Student: The target is a PASTA domain-containing protein from Mycolicibacterium diernhoferi.

Target sequence: MSVALAPAANAAPSVWVMPDLQGMNLAKAQELYSSTVGESGPWLEYISNAGPYAGSVRSLSVWQVCKQSPSPGRKINAKSWTAVAVNRPGQC

Starting nanobody, numbered sequentially along the chain: QVQLVESGGGSVQAGGSLRLSCAASGVTSSIDYMGWFRQAPGKQREFVAAISVSSGTTYYADSVKGRFTITRDNAKNTMYLQMDSLKPEDTAVYYCNALPLTRDGIYRQYWGQGTQVTVSS

Here is the predicted structure of the unmutated complex.
Amino acid sequence: MSVALAPAANAAPSVWVMPDLQGMNLAKAQELYSSTVGESGPWLEYISNAGPYAGSVRSLSVWQVCKQSPSPGRKINAKSWTAVAVNRPGQC
Amino acid sequence: QVQLVESGGGSVQAGGSLRLSCAASGVTSSIDYMGWFRQAPGKQREFVAAISVSSGTTYYADSVKGRFTITRDNAKNTMYLQMDSLKPEDTAVYYCNALPLTRDGIYRQYWGQGTQVTVSS
């Protein structure tokens, strides 16, 4: 008899729940995201919320999360596109 | 879920012209903007031109205004960049870009593989 416990006990998580990052400082949002999905989860992409071609996001500590994809509570896996749109505080 | 294929790159003498194409396929109905960027060796990727799908409004970097013209064929989901009066400093890999608006209100960026443009004096 094959015991399903062995595969499940040794498997890394492959599905996570998207955390609520809205309104957070981007550096703290990345920390929460990383603690949720670990090293095996999808990269969190940072996008400027100042406009479609508004440039790149560099230093994390100066940005605030305005929007996220997917919404908080949605299930994600390693192939999911996960992103936050960011601006300077008060500029969302 | 959006694929972009550039074509039309090549080598040309200064003062010459080239026309780049970018064909979009896949899930294209939510694309709000398409555009061109370029990257020369040792430099950061820079904006060249963009067009709004819904309004047809065009945007150009100062360095190309009056020389480059961006257009789009809605029926073919294809964007074009007409490049006239080419200069050696226009030498770069040109990348097509498309920005679908997701349900969450975030523009997701899709990029093509790039096409080389070389302008010799």
């Amino acid at each position: 008899m094959s015991v399903a416990l062995a595969p499940a006990a040794n498997a890394a998580p492959s599905v996570w729940v998207m955390p609520d990052l809205q309104g957070m400082n981007l550096a703290k949002a990345q920390e929460l995201y990383s603690s949720t999905v670990g090293e095996s989860g999808p990269w969190l992409e940072y996008i400027s919320n100042a406009g479609p071609y508004a440039g790149s996001v560099r230093s994390l500590s100066v940005w605030q999360v305005c929007k996220q994809s997917p919404s908080p509570g949605r299930k994600i896996n390693a192939k999911s596109w996960t992103a936050v749109a960011v601006n300077r505080p008060g500029q969302c | 879920q959006v694929q972009l294929v550039e074509s039309g790159g090549g080598s040309v003498q200064a003062g010459g012209s080239l026309r780049l194409s970018c064909a979009a396929s896949g899930v294209t109905s939510s694309i709000d903007y398409m555009g061109w960027f370029r990257q020369a060796p040792g430099k950061q990727r820079e904006f060249v031109a963009a067009i709004s799908v819904s309004s047809g409004t065009t945007y150009y970097a100062d360095s190309v205004k009056g020389r480059f013209t961006i257009t789009r064929d809605n029926a073919k989901n294809t964007m074009y960049l007409q490049m006239d009066s080419l200069k050696p400093e226009d030498t770069a890999v040109y990348y097509c870009n498309a920005l679908p608006l997701t349900r969450d209100g975030i523009y997701r960026q899709y990029w093509g593989q790039g096409t080389q443009v070389t302008v010799s004096s």

Tutor: All structures and outcomes here are computed predictions, not laboratory measurements.

Student: The first variant puts Leu99Phe, Gly105Ser and Ile106Leu in the nanobody's CDR3. On the target, Leu99 lies against Pro52 and Tyr53, Gly105 hydrogen-bonds through its backbone to Lys67, and Ile106 contacts Ile47, Lys67, Gln68, Ser69, Trp81, Val84 and Ala85. What happens?

Tutor: It is a large predicted loss against the starting design, our reference, with no reliable binding pose. All three side chains change shape and may fit poorly, but their effects cannot be separated.

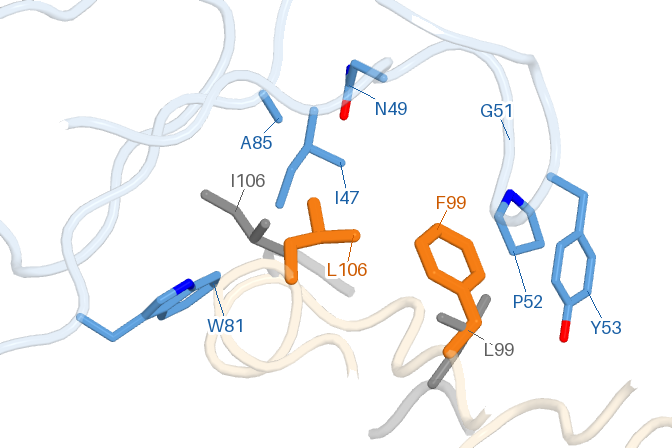
Ile106Leu and Leu99Phe overlaid on the reference pose near target Ile47, Pro52, Tyr53 and Trp81, with old side chains gray, new ones orange and target residues blue. Here and below, any dashes link polar atoms that lie close in one sampled model; only those that persist from model to model count as bonds in the text.

Student: What about Leu99Phe and Ile106Leu with Asp104Arg? Asp104 hydrogen-bonds to target Ser69.

Tutor: That is far inferior by the score, and its placement is uncertain. Arginine cannot accept hydrogen bonds as aspartate does, though the two repeated mutations are equally suspect.

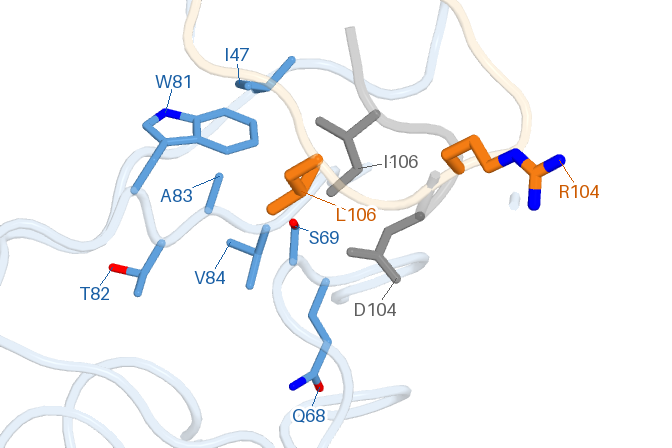
Ile106Leu and Asp104Arg overlaid on the reference pose near target Ile47, Ser69 and Trp81.

Student: Next are Asp32Lys in CDR1, Pro100Ser and Gly105Asp. Of the old residues, only Gly105 has a steady contact, its backbone bond.

Tutor: This gives a predicted gain and becomes the reference. Asp105 keeps that bond, packs against target Lys67 and forms a salt bridge with it, while Lys32 and Ser100 make no steady contact. The charge pairing plausibly helps, although it is not tested alone. Meanwhile, Ile106 loses target Ile47, Trp81 and Val84, and binder Arg103 sits near the like-charged target Arg74.

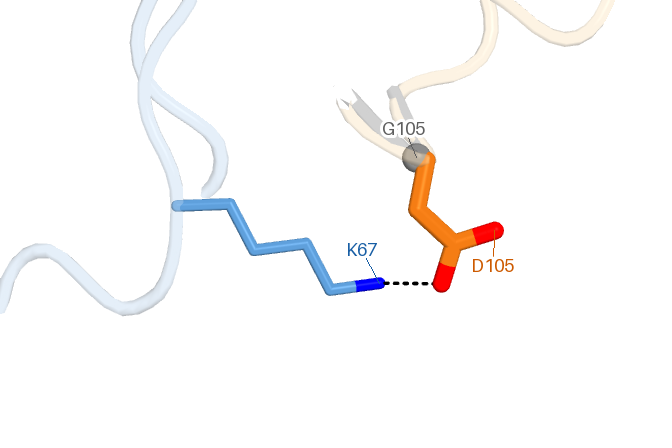
Gly105Asp beside target Lys67.

Student: How about Tyr33Trp, Asp104Asn and Asp105Asn? Tyr33, in CDR1, rests on target Pro52 and Tyr53. Asp104 now bonds to target Ser69 and Ser71, and Asp105 pairs with Lys67.

Tutor: The predicted loss is large, leaving no dependable pose. Neutral amides cannot form salt bridges and usually accept hydrogen bonds more weakly than carboxylates, which may matter alongside the bigger ring.

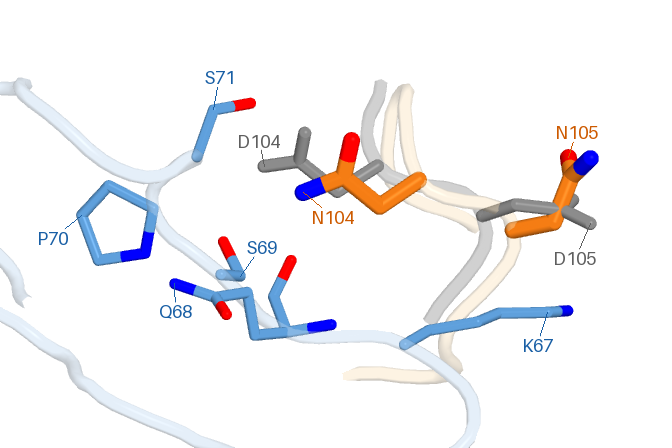
Asp104Asn and Asp105Asn overlaid on the reference pose near target Lys67, Ser69 and Ser71.

Student: And Val53Thr in CDR2, with Thr102Ser and Gln109Pro in CDR3? Thr102 leans on target Trp81, and the other two lack steady partners.

Tutor: This variant is superior by the score, so it is our new reference. Pro109 packs against target Glu45 and Ile47, and Ile106 regains Ile47 and Trp81. Ser102 only grazes target Ser69 and Trp81, and binder Thr53 has no steady contact. Proline may add nonpolar contact and stiffen the loop, but the credit belongs to the set.

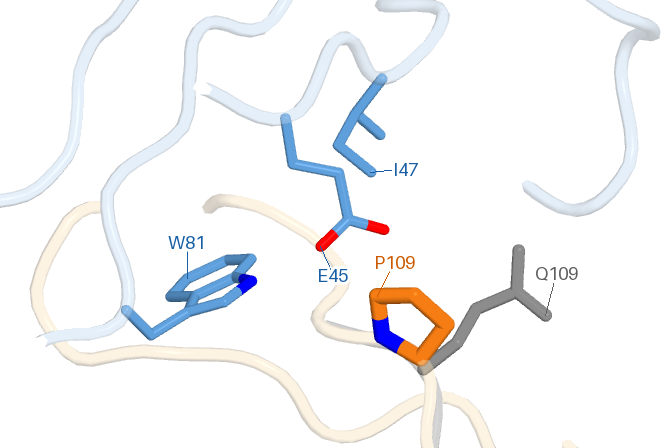
Gln109Pro with target Glu45, Ile47 and Trp81.

Student: Now take Ala50Leu, Asp104Tyr and Asp105Thr. Ala50, in CDR2, touches target Tyr53, and the aspartates hold the target's serines and lysine.

Tutor: It is far inferior by the score, with no trustworthy pose. Both carboxylates are gone, and leucine may crowd the target's ring.

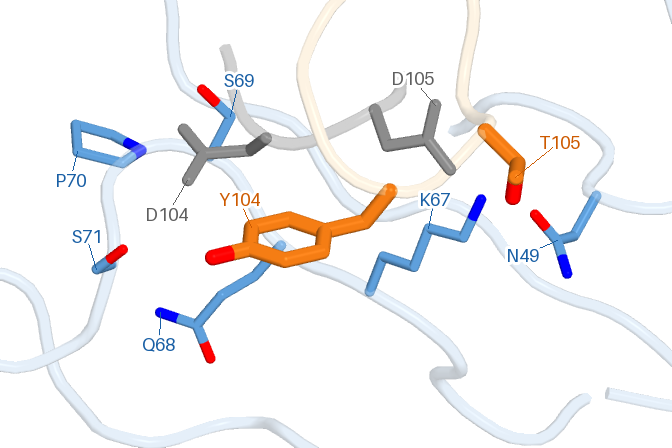
Asp104Tyr and Asp105Thr overlaid on the reference pose near target Lys67, Ser69 and Ser71.

Student: What of Tyr33Lys, Ala50Tyr and Asp104Trp? The first two positions flank target Tyr53, and the third bonds to the serines.

Tutor: A large predicted loss follows, and the complex is unresolved. Bulky rings may not suit sites held by short side chains, and lysine removes an aromatic partner for the target's tyrosine.

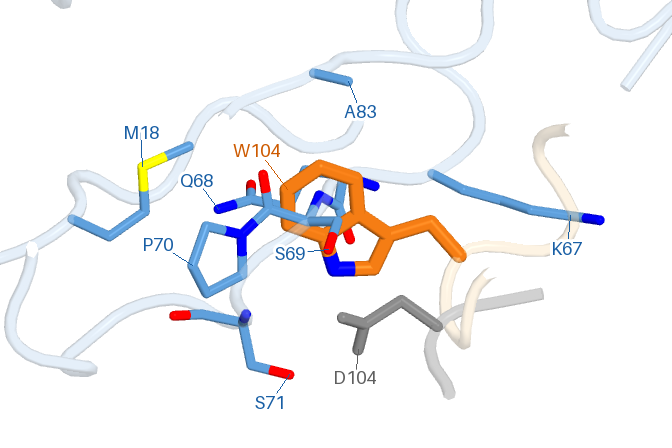
Asp104Trp overlaid on the reference pose near target Lys67, Ser69 and Ser71.

Student: Consider Asn97Ile, Arg103Asp and Arg108Trp in CDR3. Asn97 hydrogen-bonds to target Tyr53, Arg103 is near target Arg74, and Arg108 lies on target Trp81.

Tutor: By the score this is far inferior, without a credible pose. Reversing the charge near Arg74 looks attractive, but any benefit may be swamped by losing asparagine's hydrogen bond or arginine's fit against the indole ring.

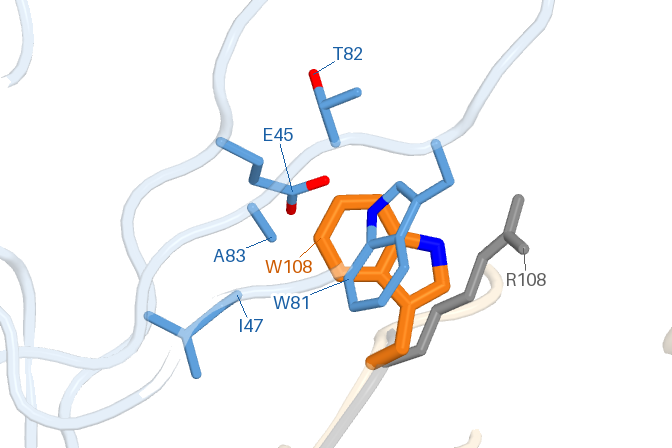
Arg108Trp overlaid on the reference pose near target Glu45, Ile47 and Trp81.

Student: How do Tyr33Ile, Leu99Phe and Pro109Tyr fare? Tyr33 and Leu99 share target Pro52 and Tyr53, while Pro109 meets Glu45 and Ile47.

Tutor: They bring a large predicted loss and no settled pose. Moving a ring from position 33 to 99 need not preserve the surface, and tyrosine lacks proline's backbone constraint.

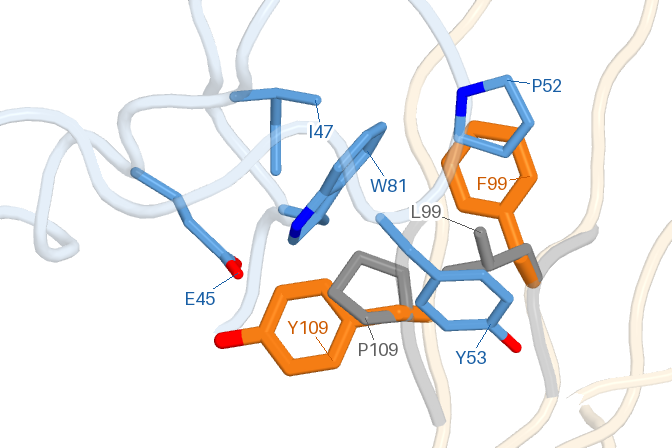
Pro109Tyr and Leu99Phe overlaid on the reference pose near target Glu45, Ile47, Pro52 and Tyr53.

Student: Then Gly35Thr, Ile106Leu and Tyr107His? Gly35, in CDR1, brushes target Tyr53, Ile106 spans the strands around Ile47 and Gln68, and Tyr107 covers target Pro52.

Tutor: The result is far inferior by the score, and no pose is convincing. Ile106Leu recurs with different companions, hinting that the position of the side chain's branch matters, though crowding at 35 or a smaller ring at 107 could also contribute.

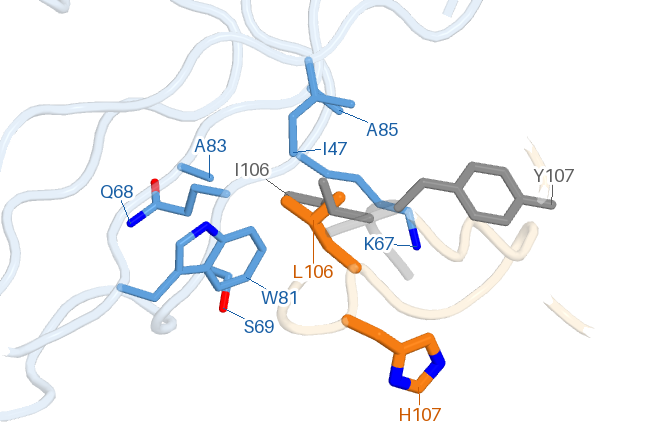
Ile106Leu and Tyr107His with target Ile47, Lys67, Gln68, Ser69 and Trp81.

Student: What about Asp105Leu, Ile106Phe and Pro109Ser? Asp105 pairs with target Lys67, and the other two both touch target Ile47.

Tutor: Here the predicted loss is large and the docking unclear. Leucine cannot pair with a charge, and phenylalanine may be too broad for isoleucine's place.

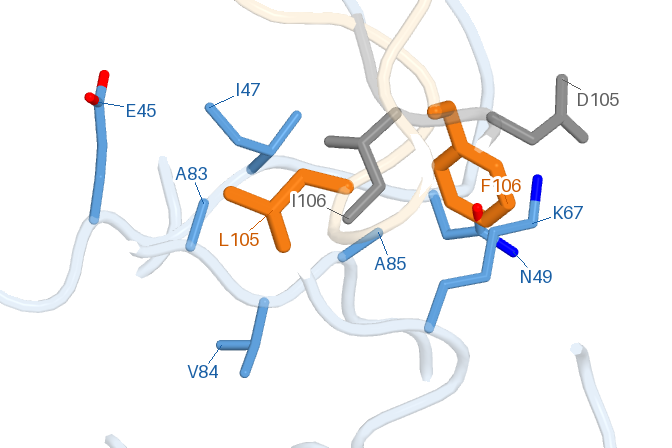
Ile106Phe and Asp105Leu overlaid on the reference pose near target Ile47, Lys67 and Ala85.

Student: Suppose Tyr33Leu and Leu99Phe, at target Pro52 and Tyr53, come with Arg108Met, at target Trp81?

Tutor: That proves far inferior by the score, with no reliable placement. Methionine keeps a long chain but lacks the positive charge that can favor an aromatic face. Leu99Phe also remains a suspect.

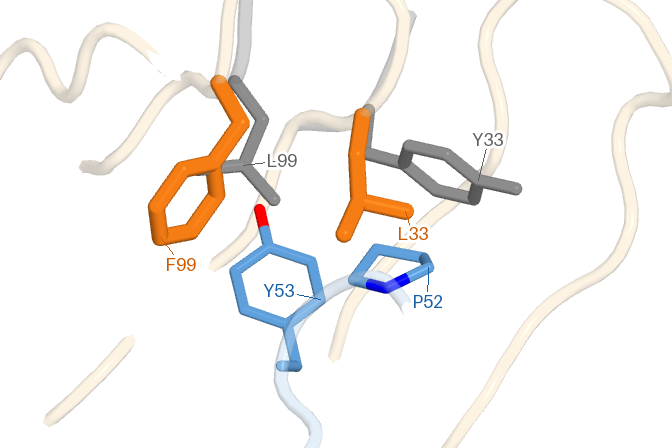
Leu99Phe and Tyr33Leu overlaid on the reference pose near target Pro52 and Tyr53.

Student: And Leu99Phe, Arg108Asn and Pro109Gly? The old residues cover the target's Pro52 and Tyr53, its Trp81, and its Glu45 and Ile47, respectively.

Tutor: They produce a large predicted loss, and the pose is undetermined. Asparagine may be too short to lie along Trp81, and glycine probably loosens the loop.

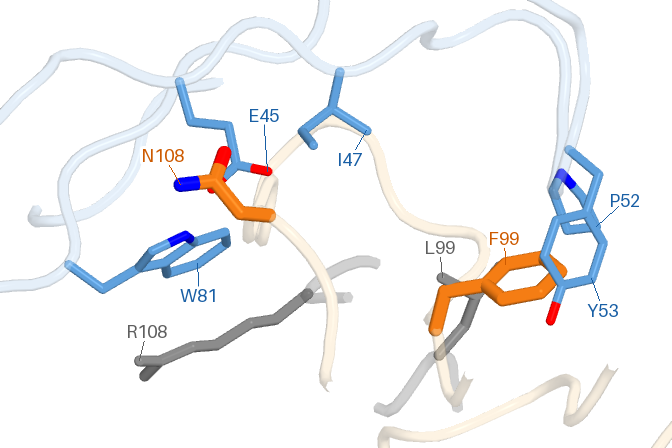
Arg108Asn and Leu99Phe overlaid on the reference pose near target Pro52, Tyr53 and Trp81.

Student: Next come Tyr33Trp and Ala50Met, where both old residues touch target Tyr53, with Arg103Tyr, near target Arg74.

Tutor: The variant is far inferior by the score, though it has a pose. Met50 touches Tyr53, but Trp33 keeps only Pro52, and Asn97 and Leu99 lose Tyr53 too, hydrogen bond included. Tyr103 removes the like-charge pairing without finding a steady partner. The added bulk may push the target's ring out of its cradle.

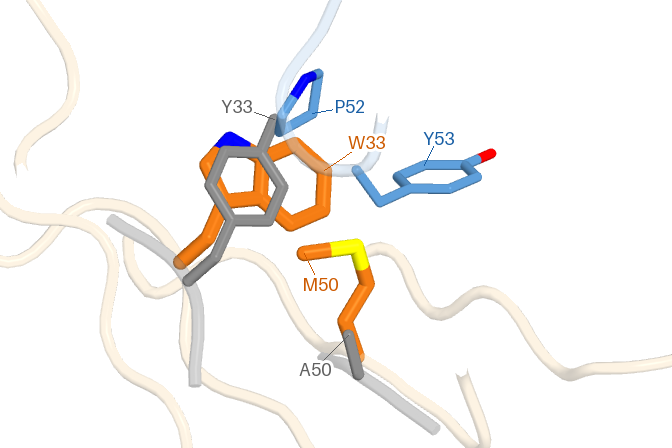
Tyr33Trp and Ala50Met with target Pro52 and Tyr53.

Student: What happens with Gly35Ser, Asn97Leu and Arg108Met? Gly35 skims target Tyr53, Asn97 bonds to it, and Arg108 rests on target Trp81.

Tutor: We get a large predicted loss with no dependable pose. Like isoleucine, leucine at 97 offers no side-chain hydrogen bond, a possible cause, although both variants also replace Arg108.

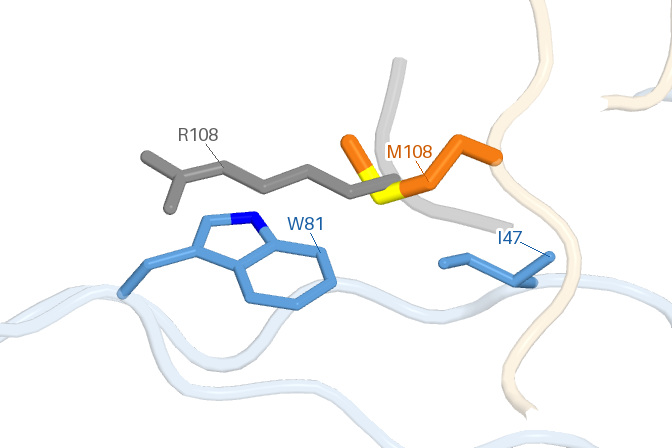
Arg108Met with target Ile47 and Trp81.

Student: How about Ser55Asp in CDR2, with Leu101Glu and Asp105Asn? Only Asp105 has a steady partner, target Lys67.

Tutor: It comes out far inferior by the score. Asn105 keeps the backbone bond but loses the salt bridge and packing, and the new acids make no steady contact. Asn97 also stops packing on target Tyr53, and Pro109 leaves target Glu45. This supports a role for the charge at 105, without isolating it.

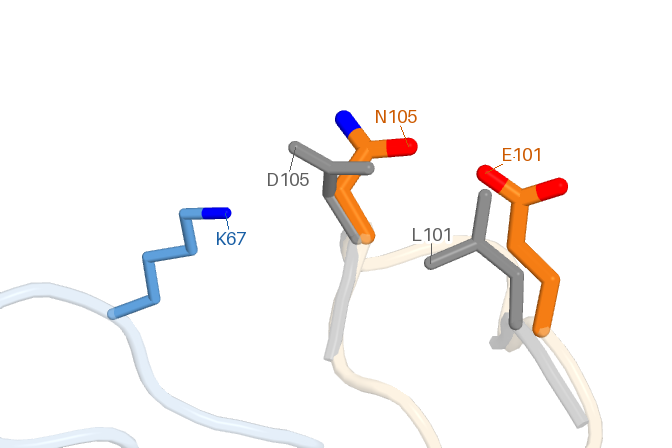
Asp105Asn and Leu101Glu, with target Lys67.

Student: And Tyr33Ala, Leu99Glu and Ser102Asn? Tyr33 and Leu99 press on target Pro52 and Tyr53, while Ser102 lightly touches target Ser69 and Trp81.

Tutor: This is a predicted loss, but a more moderate one. Ala33 hardly reaches its partners, Glu99 still packs against both, Asn102 hydrogen-bonds to Ser69, and Pro109 loses target Glu45. Thinner nonpolar packing may outweigh the new bond. The contacts do not explain why such drastic mutations cost less than milder ones.

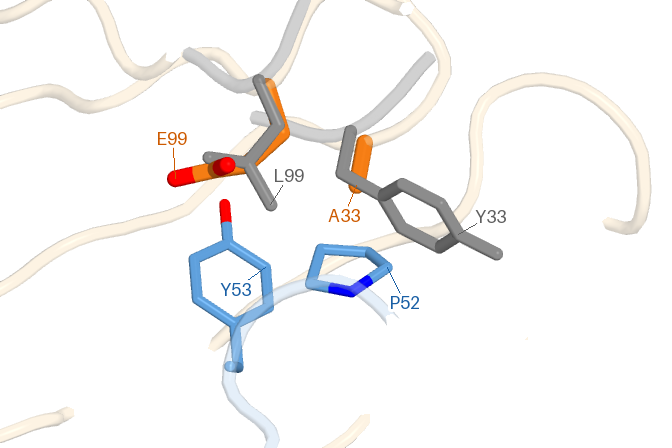
Leu99Glu and Tyr33Ala with target Pro52 and Tyr53.

Student: What of Leu99Val, at that same target pair, with Ile106Phe and Pro109Ser, which replace the residues against target Ile47?

Tutor: It is far inferior by the score and lacks a credible pose. Ile106Phe and Pro109Ser give this result even with Asp105 retained, so they may spoil the packing, though valine's shorter reach could also matter.

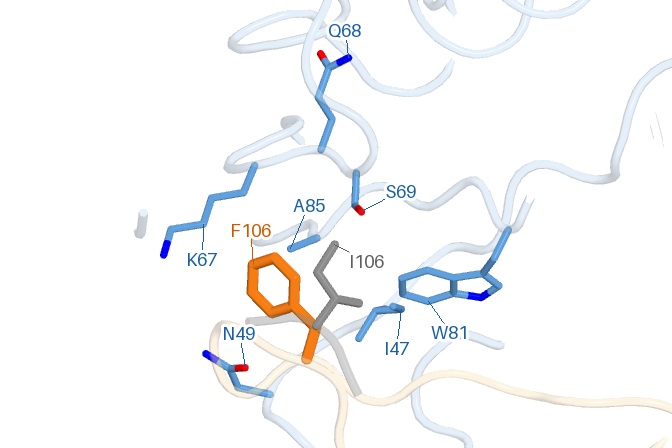
Ile106Phe with target Ile47, Lys67, Gln68, Ser69 and Trp81.

Student: Now Leu99Ile, Ser102Phe and Arg108Val? Leu99 meets target Pro52 and Tyr53, and the other two border target Trp81.

Tutor: The predicted loss is large, with the pose again uncertain. Isoleucine and valine branch close to the backbone, and phenylalanine is much bigger than serine, so shape may count for more than hydrophobicity.

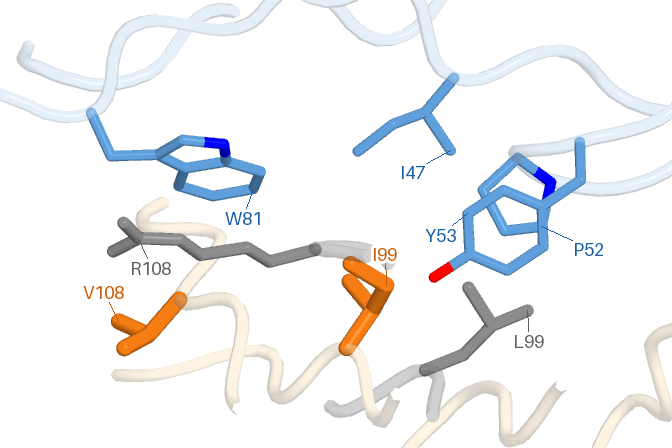
Leu99Ile and Arg108Val overlaid on the reference pose near target Pro52, Tyr53 and Trp81.

Student: Which design is best overall?

Tutor: The reference carrying Asp32Lys, Val53Thr, Pro100Ser, Thr102Ser, Gly105Asp and Gln109Pro. It is far superior to the start by the score, and its predicted interface has moderate confidence.

Final sequence: QVQLVESGGGSVQAGGSLRLSCAASGVTSSIKYMGWFRQAPGKQREFVAAISTSSGTTYYADSVKGRFTITRDNAKNTMYLQMDSLKPEDTAVYYCNALSLSRDDIYRPYWGQGTQVTVSS

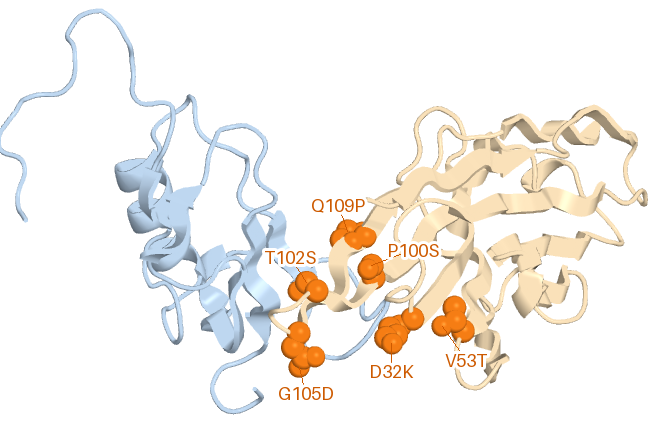
The final complex, with the target pale blue, the binder pale orange and side chains that differ from the start as orange spheres.

Student: So what does this target want from a binder?

Tutor: The predictions favor a snug cradle for the target's loop at Pro52 and Tyr53. Binder Tyr33 and Leu99 cover both residues, Tyr107 meets the proline, and framework Phe37 and Phe47 line the tyrosine. Ala50 and Gly35 stay small, and Asn97 supplies a hydrogen bond.

Along the target's strands, they favor short acids: binder Asp104 for target Ser69 and Ser71, and Asp105 for Lys67. Branched, nonpolar Ile106 sits among target Ile47, Gln68, Trp81 and Ala85, long, cationic Arg108 lies on Trp81, and compact Pro109 meets Glu45 and Ile47.

They disfavor crowding target Tyr53, removing either acid, replacing Asn97 or Arg108, and assuming that similar hydrophobic residues are interchangeable at 99 or 106. Because the mutations always come in groups, each single-position preference remains an inference.